Side-chain swaps in a nanobody against a DUF2294 protein

The target is a DUF2294 domain-containing protein from Bacillota, possibly a single domain of it: MKIDVKTLEKLVWIIYKRFFIEKGKLKDIQIKIDQYIQIRMVLVYKGIETKIHIDARPYVNEDIIIDSQGSIRYGFLKLNYAKMLQEWVKDIPQVSVNNTQIRVKNEYLQDIRLNSQEIELELY

The starting nanobody, numbered sequentially along the chain: QVQLVEYGGGSVQAGGYLRLSCVASGSLFGLLAVGWYRQAPGKERELVASIISDGSTNYADSVKGRFTISRDNAKNTVYLQMNSLKPEDTAVYYCAAFLLEGLVDVYWGQGTQVTVSS

Computed backbone of the complex, before any changes:
């Protein structure tokens, strides 16, 4: 199964609305897929603009593992990405974080591959 | 919770000076920074000056050399000394305190009017 960048942007928007809507007003989201999934987001929270850049590489190792790195700027303040990531996902079931590595419980995926501007999922 | 109150606004002639005060009450545990912002009618609120907990400061290009931000920890007060005022500095001035409370949060004062006449 293949999912292109435009479908991924819709999925990220759905996830945002379900789990992160109280973290501010999403103004912009852009995704590019190459060697990594590159996510650029702009939010406004209490009148202060937040810029978020994330590079993510997902793969399957029993669970879904996502190696990530990122930068977060809240107005003029540079925030710690690892700490913010932990705070963002603390209330999401079956997701855990160790430093910047995200682990998602996996029942259905055999493999994940990144192609130019798309993700390929292989199910059992 | 933190409450901020700005003082020292008013009307002055161009070339004059004013000193604004931002007085904080409540818990400042986790304070990262204080910023002075301003908003002129019909414009977006913009950062004017900031001071980080380590004492380092930053200024907008439009006020650099004319405005000075400083902090008095004993009084929980942040100042904005505004010299060589111009009509373009006319705005409502707000202070904002940035605190680490799990995530970073921001607390705003209600603002003080500064009017500079030519």
């Amino acid at each position: 199964m293949k999912i292109d960048v435009k479908t991924l942007e819709k999925l990220v928007w759905i996830i945002y609305k379900r789990f992160f809507i109280e973290k501010g007003k999403l103004k912009d989201i852009q995704i590019k897929i190459d060697q990594y999934i590159q996510i650029r987001m702009v939010l406004v929270y209490k009148g202060i603009e937040t810029k978020i850049h994330i590079d993510a590489r997902p793969y399957v190792n029993e669970d879904i593992i996502i190696d990530s790195q990122g930068s977060i700027r809240y107005g003029f303040l540079k925030l710690n990405y690892a700490k913010m990531l932990q705070e963002w996902v603390k209330d999401i079931p079956q997701v855990s974080v160790n430093n910047t590595q995200i682990r998602v419980k996996n029942e259905y995926l055999q493999d994940i591959r990144l192609n130019s501007q798309e993700i390929e999922l292989e199910l059992y | 919770q933190v409450q901020l109150v700005e003082y020292g606004g008013g009307s002055v002639q161009a070339g004059g000076y004013l000193r604004l005060s931002c007085v904080a009450s409540g818990s400042l545990f986790g304070l990262l920074a204080v910023g002075w912002y301003r908003q002129a009618p019909g414009k977006e609120r913009e950062l004017v000056a900031s001071i980080i907990s380590d004492g380092s400061t930053n200024y907008a290009d439009s006020v650099k050399g004319r405005f000075t931000i400083s902090r008095d920890n004993a009084k929980n007060t942040v100042y904005l000394q505004m010299n060589s005022l111009k009509p373009e500095d006319t705005a409502v001035y707000y202070c904002a305190a940035f605190l680490l409370e799990g995530l970073v949060d921001v607390y705003w004062g209600q603002g003080t009017q500064v009017t500079v006449s030519s």

All structures and binding effects here are computed, and only experiments could confirm them.

What happens when the starting nanobody takes L32Q in CDR1 and D105P in CDR3?

Prediction: The mutant ranks far lower. In the starting design, Leu32 rests against target Leu77 and Asp105 forms a salt bridge with target Lys46. The mutant cannot be placed reliably, so its contacts are unknown. Losing a hydrophobic contact, losing a charge pair or stiffening CDR3 with proline could each contribute. The starting design remains the current lead.

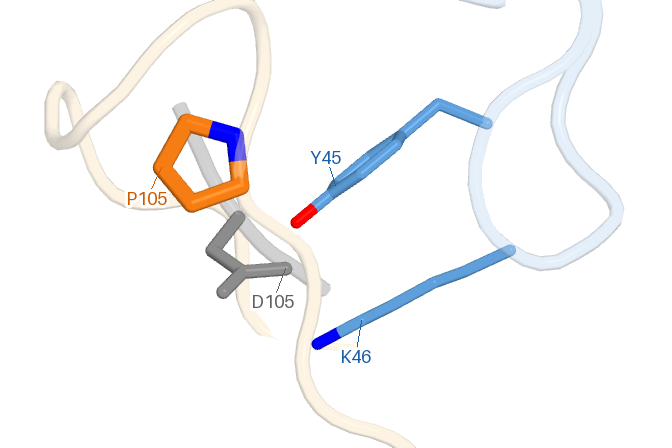
D105P near target Tyr45 and Lys46, with the old side chain gray, the new one orange and target residues blue. Only one of the repeated predictions is pictured each time, with dashes for its possible hydrogen bonds; the text counts only contacts that most of the models share.

How does I52L in CDR2 affect the current lead?

Prediction: It is predicted to improve binding. The binder's Ile52 has no consistent partner, whereas Leu52 lies against Phe76 in a target loop. Leucine branches farther from the backbone, which may help it reach the ring. Although framework Tyr37 loses its contact with target Ile48, I52L is carried forward.

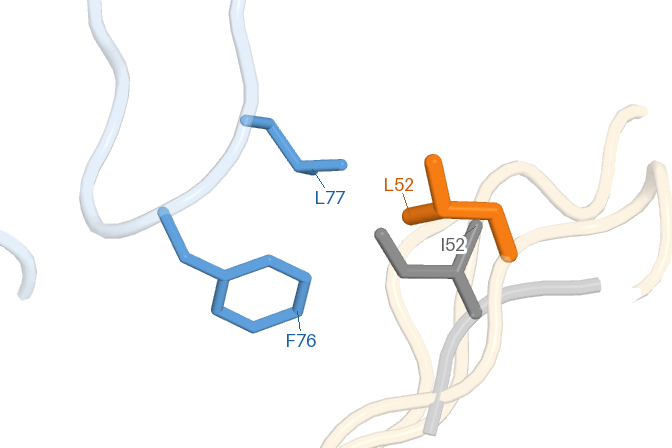
I52L beside target Phe76 and Leu77.

What follows from combining S50G in CDR2 with G102I in CDR3?

Prediction: Predicted binding is reduced. The binder's Ser50 sits against target Phe76, which Gly50 only grazes. Binder Gly102 skims target Met84 and Glu87, and the bulkier Ile102 makes just a faint contact with Glu87. Elsewhere, binder Tyr37 regains target Ile48 and binder Asn58 meets Phe76, evidently without compensating. Either swap could be responsible, and neither is kept.

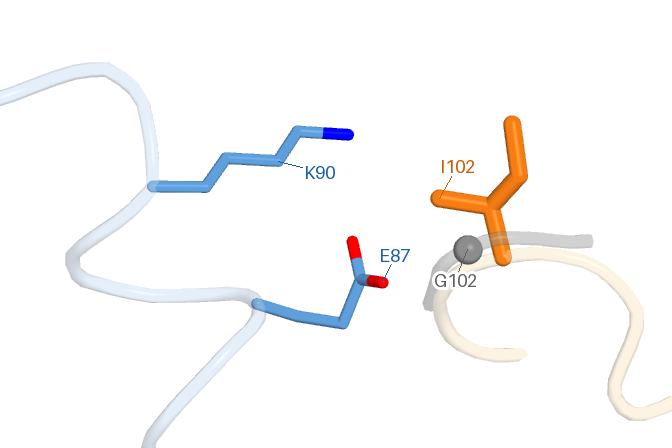
G102I with target Glu87 and Lys90.

What does L103R do in CDR3?

Prediction: This mutant is predicted to bind worse. The binder's Leu103 lies against target Tyr45 and Glu87. Arginine might seem a natural partner for that glutamate, but it ends up near target Lys23, where the positive charges probably repel. Gains elsewhere, including a hydrogen bond from binder Trp108 to the backbone of target Lys46, do not make up the difference. Leucine stays.

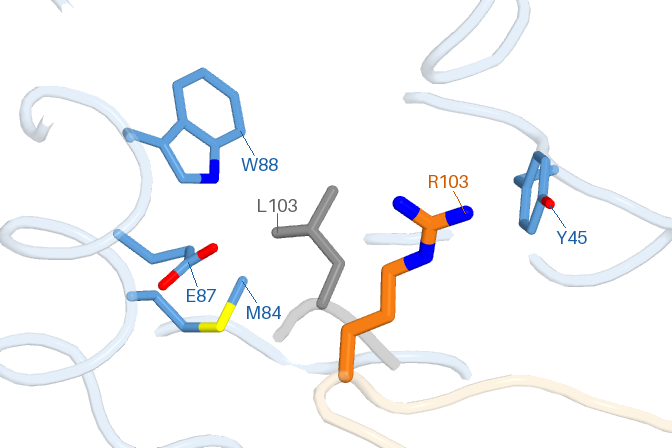
L103R among target Tyr45, Met84, Glu87 and Trp88.

How does the current lead respond to S50Y in CDR2 together with L99I in CDR3?

Prediction: The pair is predicted to boost binding. Like the serine before it, binder Tyr50 contacts target Phe76, but it offers a broad aromatic surface. Neither leucine nor isoleucine at binder position 99 engages the target consistently. CDR3 also adds packing, with Leu103 against target Trp88, Asp105 against Lys46 and Val106 against Ile48. Tyrosine is the more obvious explanation, though this mutant cannot separate the swaps. Both join the current lead.

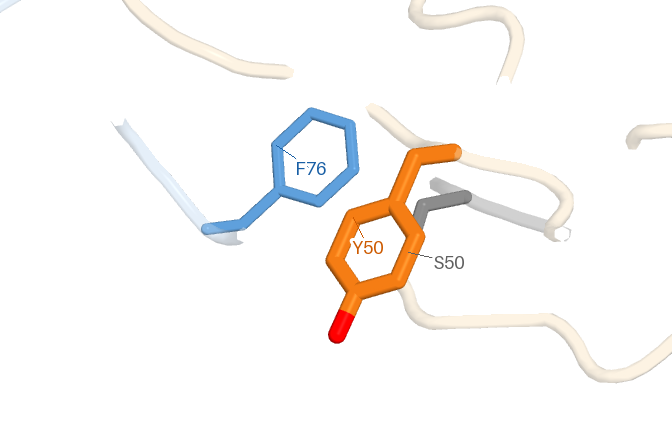
S50Y next to target Phe76.

What is the effect of A33G in CDR1?

Prediction: Predicted binding is sharply reduced. The methyl group of binder Ala33 sits against target Phe76, while glycine hardly reaches it. Binder Leu103 also loses target Trp88. The methyl probably fills a small space beside the ring, and glycine may loosen CDR1 as well. Alanine is retained.

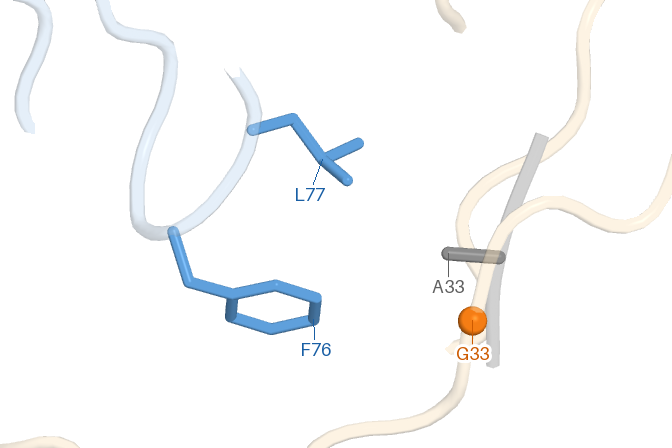
A33G alongside target Phe76 and Leu77.

How does G102Q in CDR3 fare?

Prediction: It ranks far below the current lead. The binder's Gly102 only brushes Met84 and Glu87 on the target helix, and with glutamine no dependable bound arrangement emerges. There may be little room for a side chain, or the loop may need a backbone bend that glycine adopts easily. Both ideas fit the earlier G102I mutant. Glycine stays.

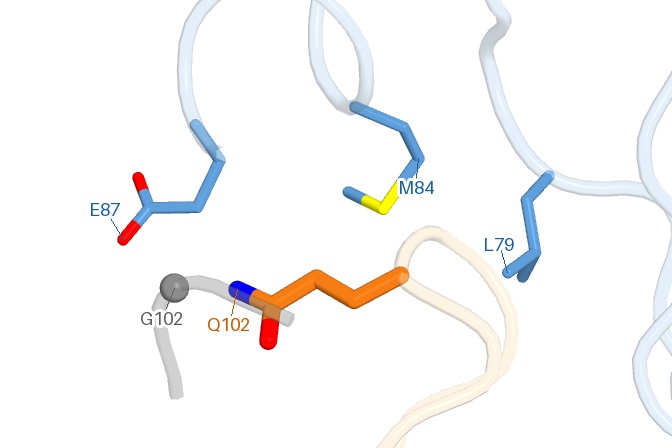
G102Q laid onto the earlier design's pose, with target Leu79, Met84 and Glu87.

What comes of L28I in CDR1?

Prediction: The mutant is predicted to bind better. Neither side chain at binder position 28 has a lasting contact with the target. The differences appear in CDR3, where Leu103 trades target Glu87 and Trp88 for Leu79 and Lys83, and Asp105 loses some packing against target Lys46. An indirect effect on loop shape is possible, but the contacts do not explain the gain. L28I is carried forward.

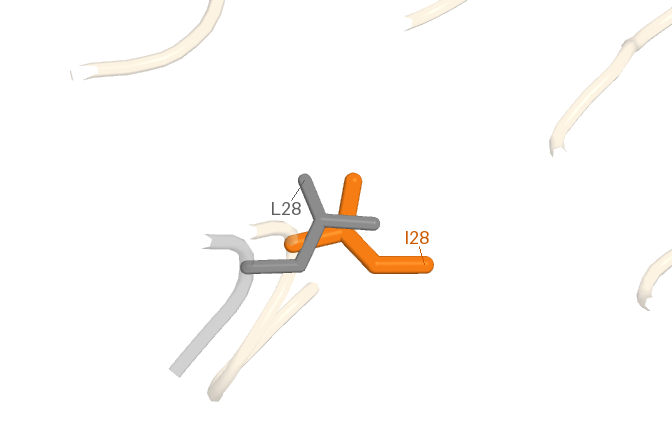
L28I, with no target residue close enough to be drawn.

What happens with L32Y in CDR1 and L103I in CDR3?

Prediction: Together they are predicted to impair binding. Binder Tyr32 keeps the contact that leucine makes with target Leu77. Binder Leu103 nestles among target Leu79, Lys83 and Met84, whereas Ile103 touches Met84 and Glu87. Branching next to the backbone may suit this site less well, although the tyrosine could also carry a cost. The current lead is unchanged.

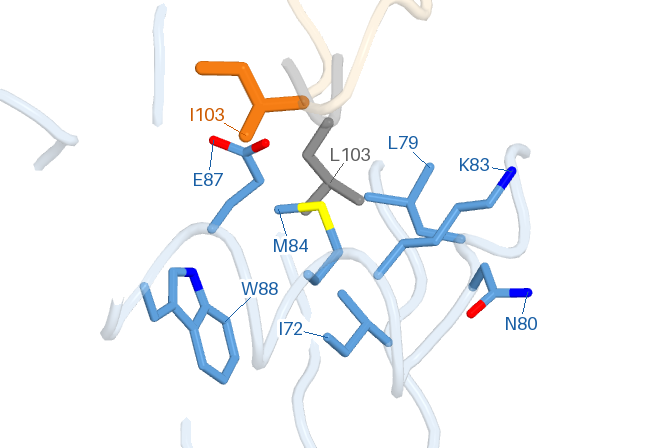
L103I amid target residues including Leu79, Lys83, Met84 and Glu87.

Where does a mutant with Y50S in CDR2 and V104P in CDR3 rank?

Prediction: It ranks lower. Binder Ser50 still touches target Phe76, with a smaller side chain. Pro104 keeps valine's contacts with target Tyr74 and Leu79 and adds Met84, while the backbones of binder Asp105 and Val106 gain hydrogen bonds to Tyr74. However, binder Leu103 loses target Leu79, Lys83 and Met84. That loss or the missing tyrosine ring may outweigh the new bonds. Neither swap is adopted.

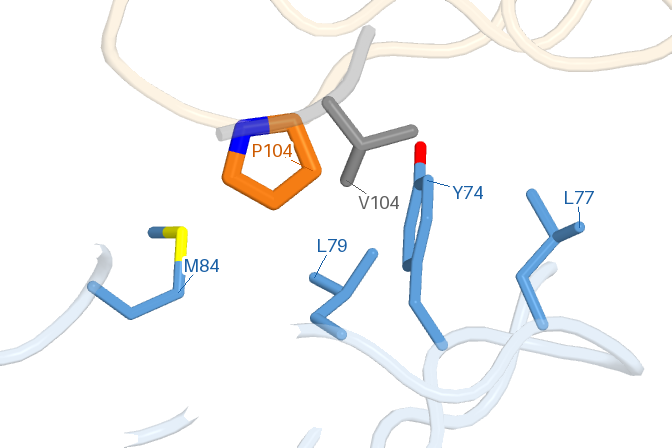
V104P with target Tyr74, Leu77, Leu79 and Met84.

What does L103G in CDR3 mean for binding?

Prediction: It is predicted to diminish binding greatly. The binder gives up leucine's packing with target Leu79, Lys83 and Met84, leaving only glancing contact with Met84 and Glu87. Binder Tyr37 picks up target Ile48, to little avail. Because this swap is made alone, it is good evidence that the leucine side chain matters, probably by covering nonpolar surface. Leu103 remains.

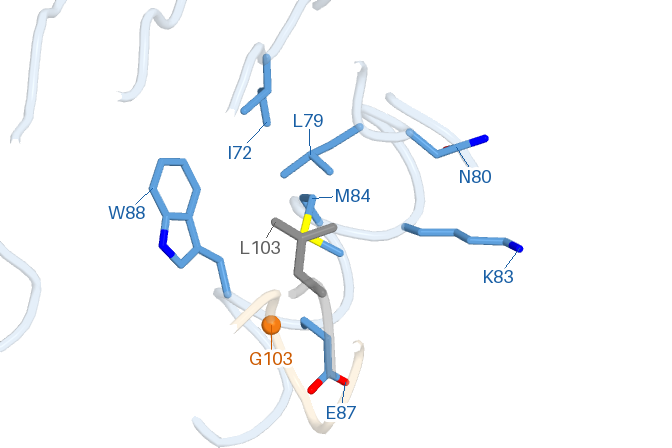
L103G near target residues including Leu79, Lys83, Met84 and Glu87.

How do the neighboring CDR3 swaps G102A and L103V perform?

Prediction: The mutant is predicted to bind much worse. Binder Gly102 lightly touches target Lys83 and Glu87, and alanine only Glu87. Like isoleucine, Val103 contacts target Met84 and Glu87 while missing Leu79 and Lys83. Binder Leu32 also loses target Leu77, though Tyr37 and Asp105 gain some packing. Valine may be too short, or alanine may disturb the loop. Both are dropped.

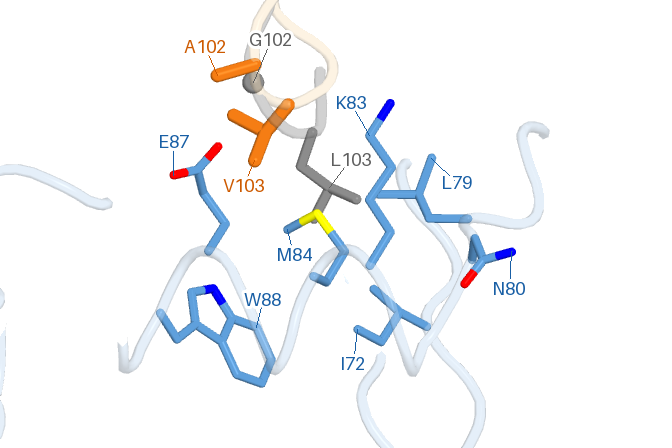
G102A and L103V with target residues including Leu79, Lys83, Met84 and Glu87.

What is the result of Y50F in CDR2?

Prediction: Predicted binding is strongly reduced. Only a hydroxyl is removed, and binder Phe50 still lies against target Phe76. Farther away, binder Leu103 leaves target Leu79 and Lys83 and meets Trp88. No hydrogen bond from Tyr50 to the target is evident, so the size of the drop is hard to explain. The hydroxyl may help position the ring or the surrounding loops. Tyrosine is kept.

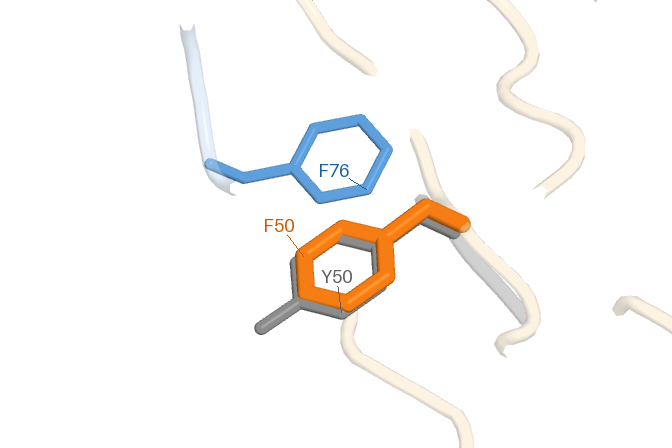
Y50F beside target Phe76.

How does L103Y in CDR3 compare with the current lead?

Prediction: It ranks much lower. Binder Tyr103 holds on to target Met84 but loses leucine's contacts with Leu79 and Lys83. Binder Tyr37 and Asp105 gain packing against target Ile48 and Lys46, respectively. With smaller and differently branched residues also ranking lower at 103, the site seems to select for leucine's shape more than for bulk. The swap is set aside.

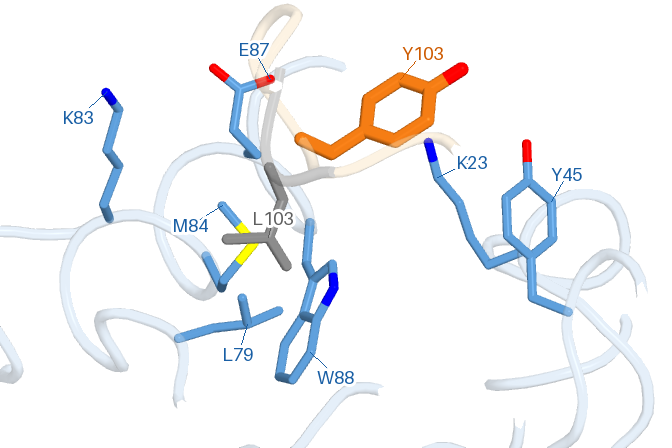
L103Y among target residues including Lys23, Leu79, Lys83 and Met84.

What happens when CDR3 carries both F98Y and L103R?

Prediction: The combination is predicted to impair binding severely. Binder Tyr98 keeps phenylalanine's contacts with target Ile48, Tyr74, Phe76 and Leu77, but brings a hydroxyl into largely nonpolar surroundings. Arg103 gives up leucine's packing and again approaches the positive charge of target Lys23. Arginine already ranked lower alone, on an earlier lead, so the share due to F98Y is uncertain. Neither is kept.

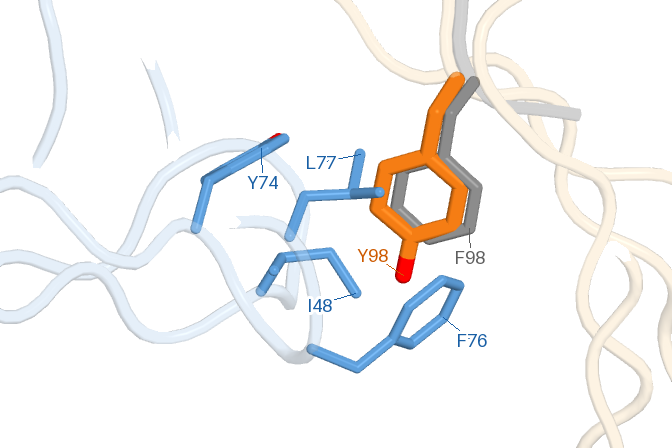
F98Y with target Ile48, Tyr74, Phe76 and Leu77.

What does V106Y in CDR3 do?

Prediction: This mutant is predicted to bind far worse. The binder's Val106 fits against target Lys46, Ile48 and Tyr74. With tyrosine, the bound position is too uncertain to assign contacts. A large ring plausibly overfills a space suited to valine, which stays in place.

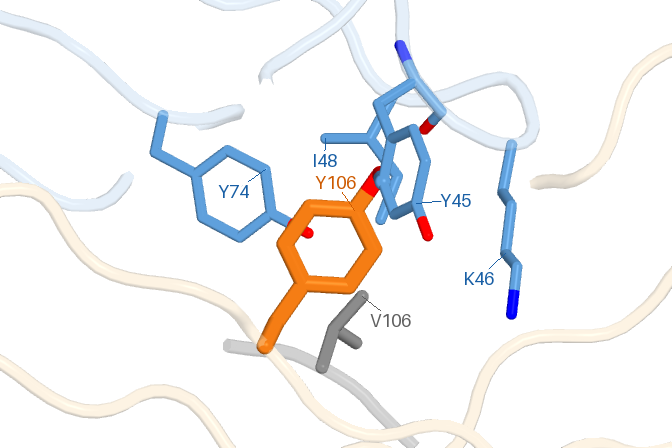
V106Y near target Tyr45, Lys46, Ile48 and Tyr74.

The best design overall carries L28I, S50Y, I52L and L99I. It ranks far higher than the starting nanobody, and its interface is modelled with confidence.

Its sequence is: QVQLVEYGGGSVQAGGYLRLSCVASGSIFGLLAVGWYRQAPGKERELVAYILSDGSTNYADSVKGRFTISRDNAKNTVYLQMNSLKPEDTAVYYCAAFILEGLVDVYWGQGTQVTVSS

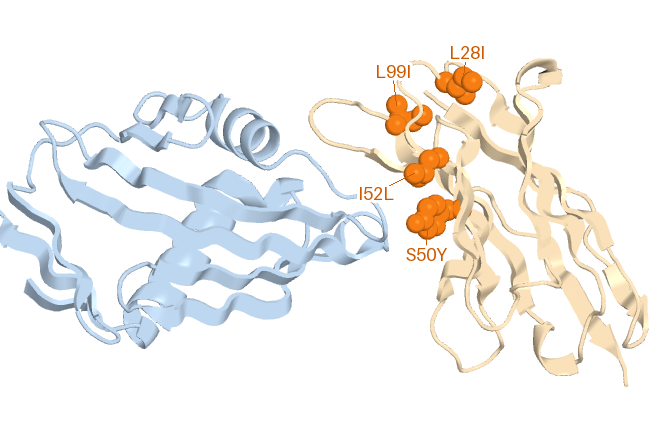
The whole final complex, with the target pale blue, the binder pale orange and the side chains that differ from the start as orange spheres.

For this target, the predictions favor closely fitted, mostly hydrophobic contacts. Target Phe76 is surrounded by binder Ala33, Leu47, Tyr50, Leu52 and Phe98, with single swaps supporting alanine over glycine at 33, tyrosine over phenylalanine at 50 and leucine over isoleucine at 52. Binder Phe98 also spans target Ile48, Tyr74 and Leu77, and binder Leu32 helps cover Leu77. Isoleucine is favored at binder position 28 for reasons that remain unclear, while its contribution at 99 is unresolved.

In CDR3, the predictions favor glycine at 102 and leucine at 103, facing target Leu79, Lys83 and Met84. Compact valines at 104 and 106 flank target Tyr74. At the polar edge, binder Asp105 forms a salt bridge with target Lys46 and a hydrogen bond to Tyr45, while framework Trp108 bonds to the Lys46 backbone and rests against Ile48, although neither binder residue is tested alone. The predictions argue against thinning the packing around target Phe76, adding bulk at binder positions 102 or 106, and replacing Leu103, whether with a smaller residue, an aromatic ring or a positive charge near target Lys23.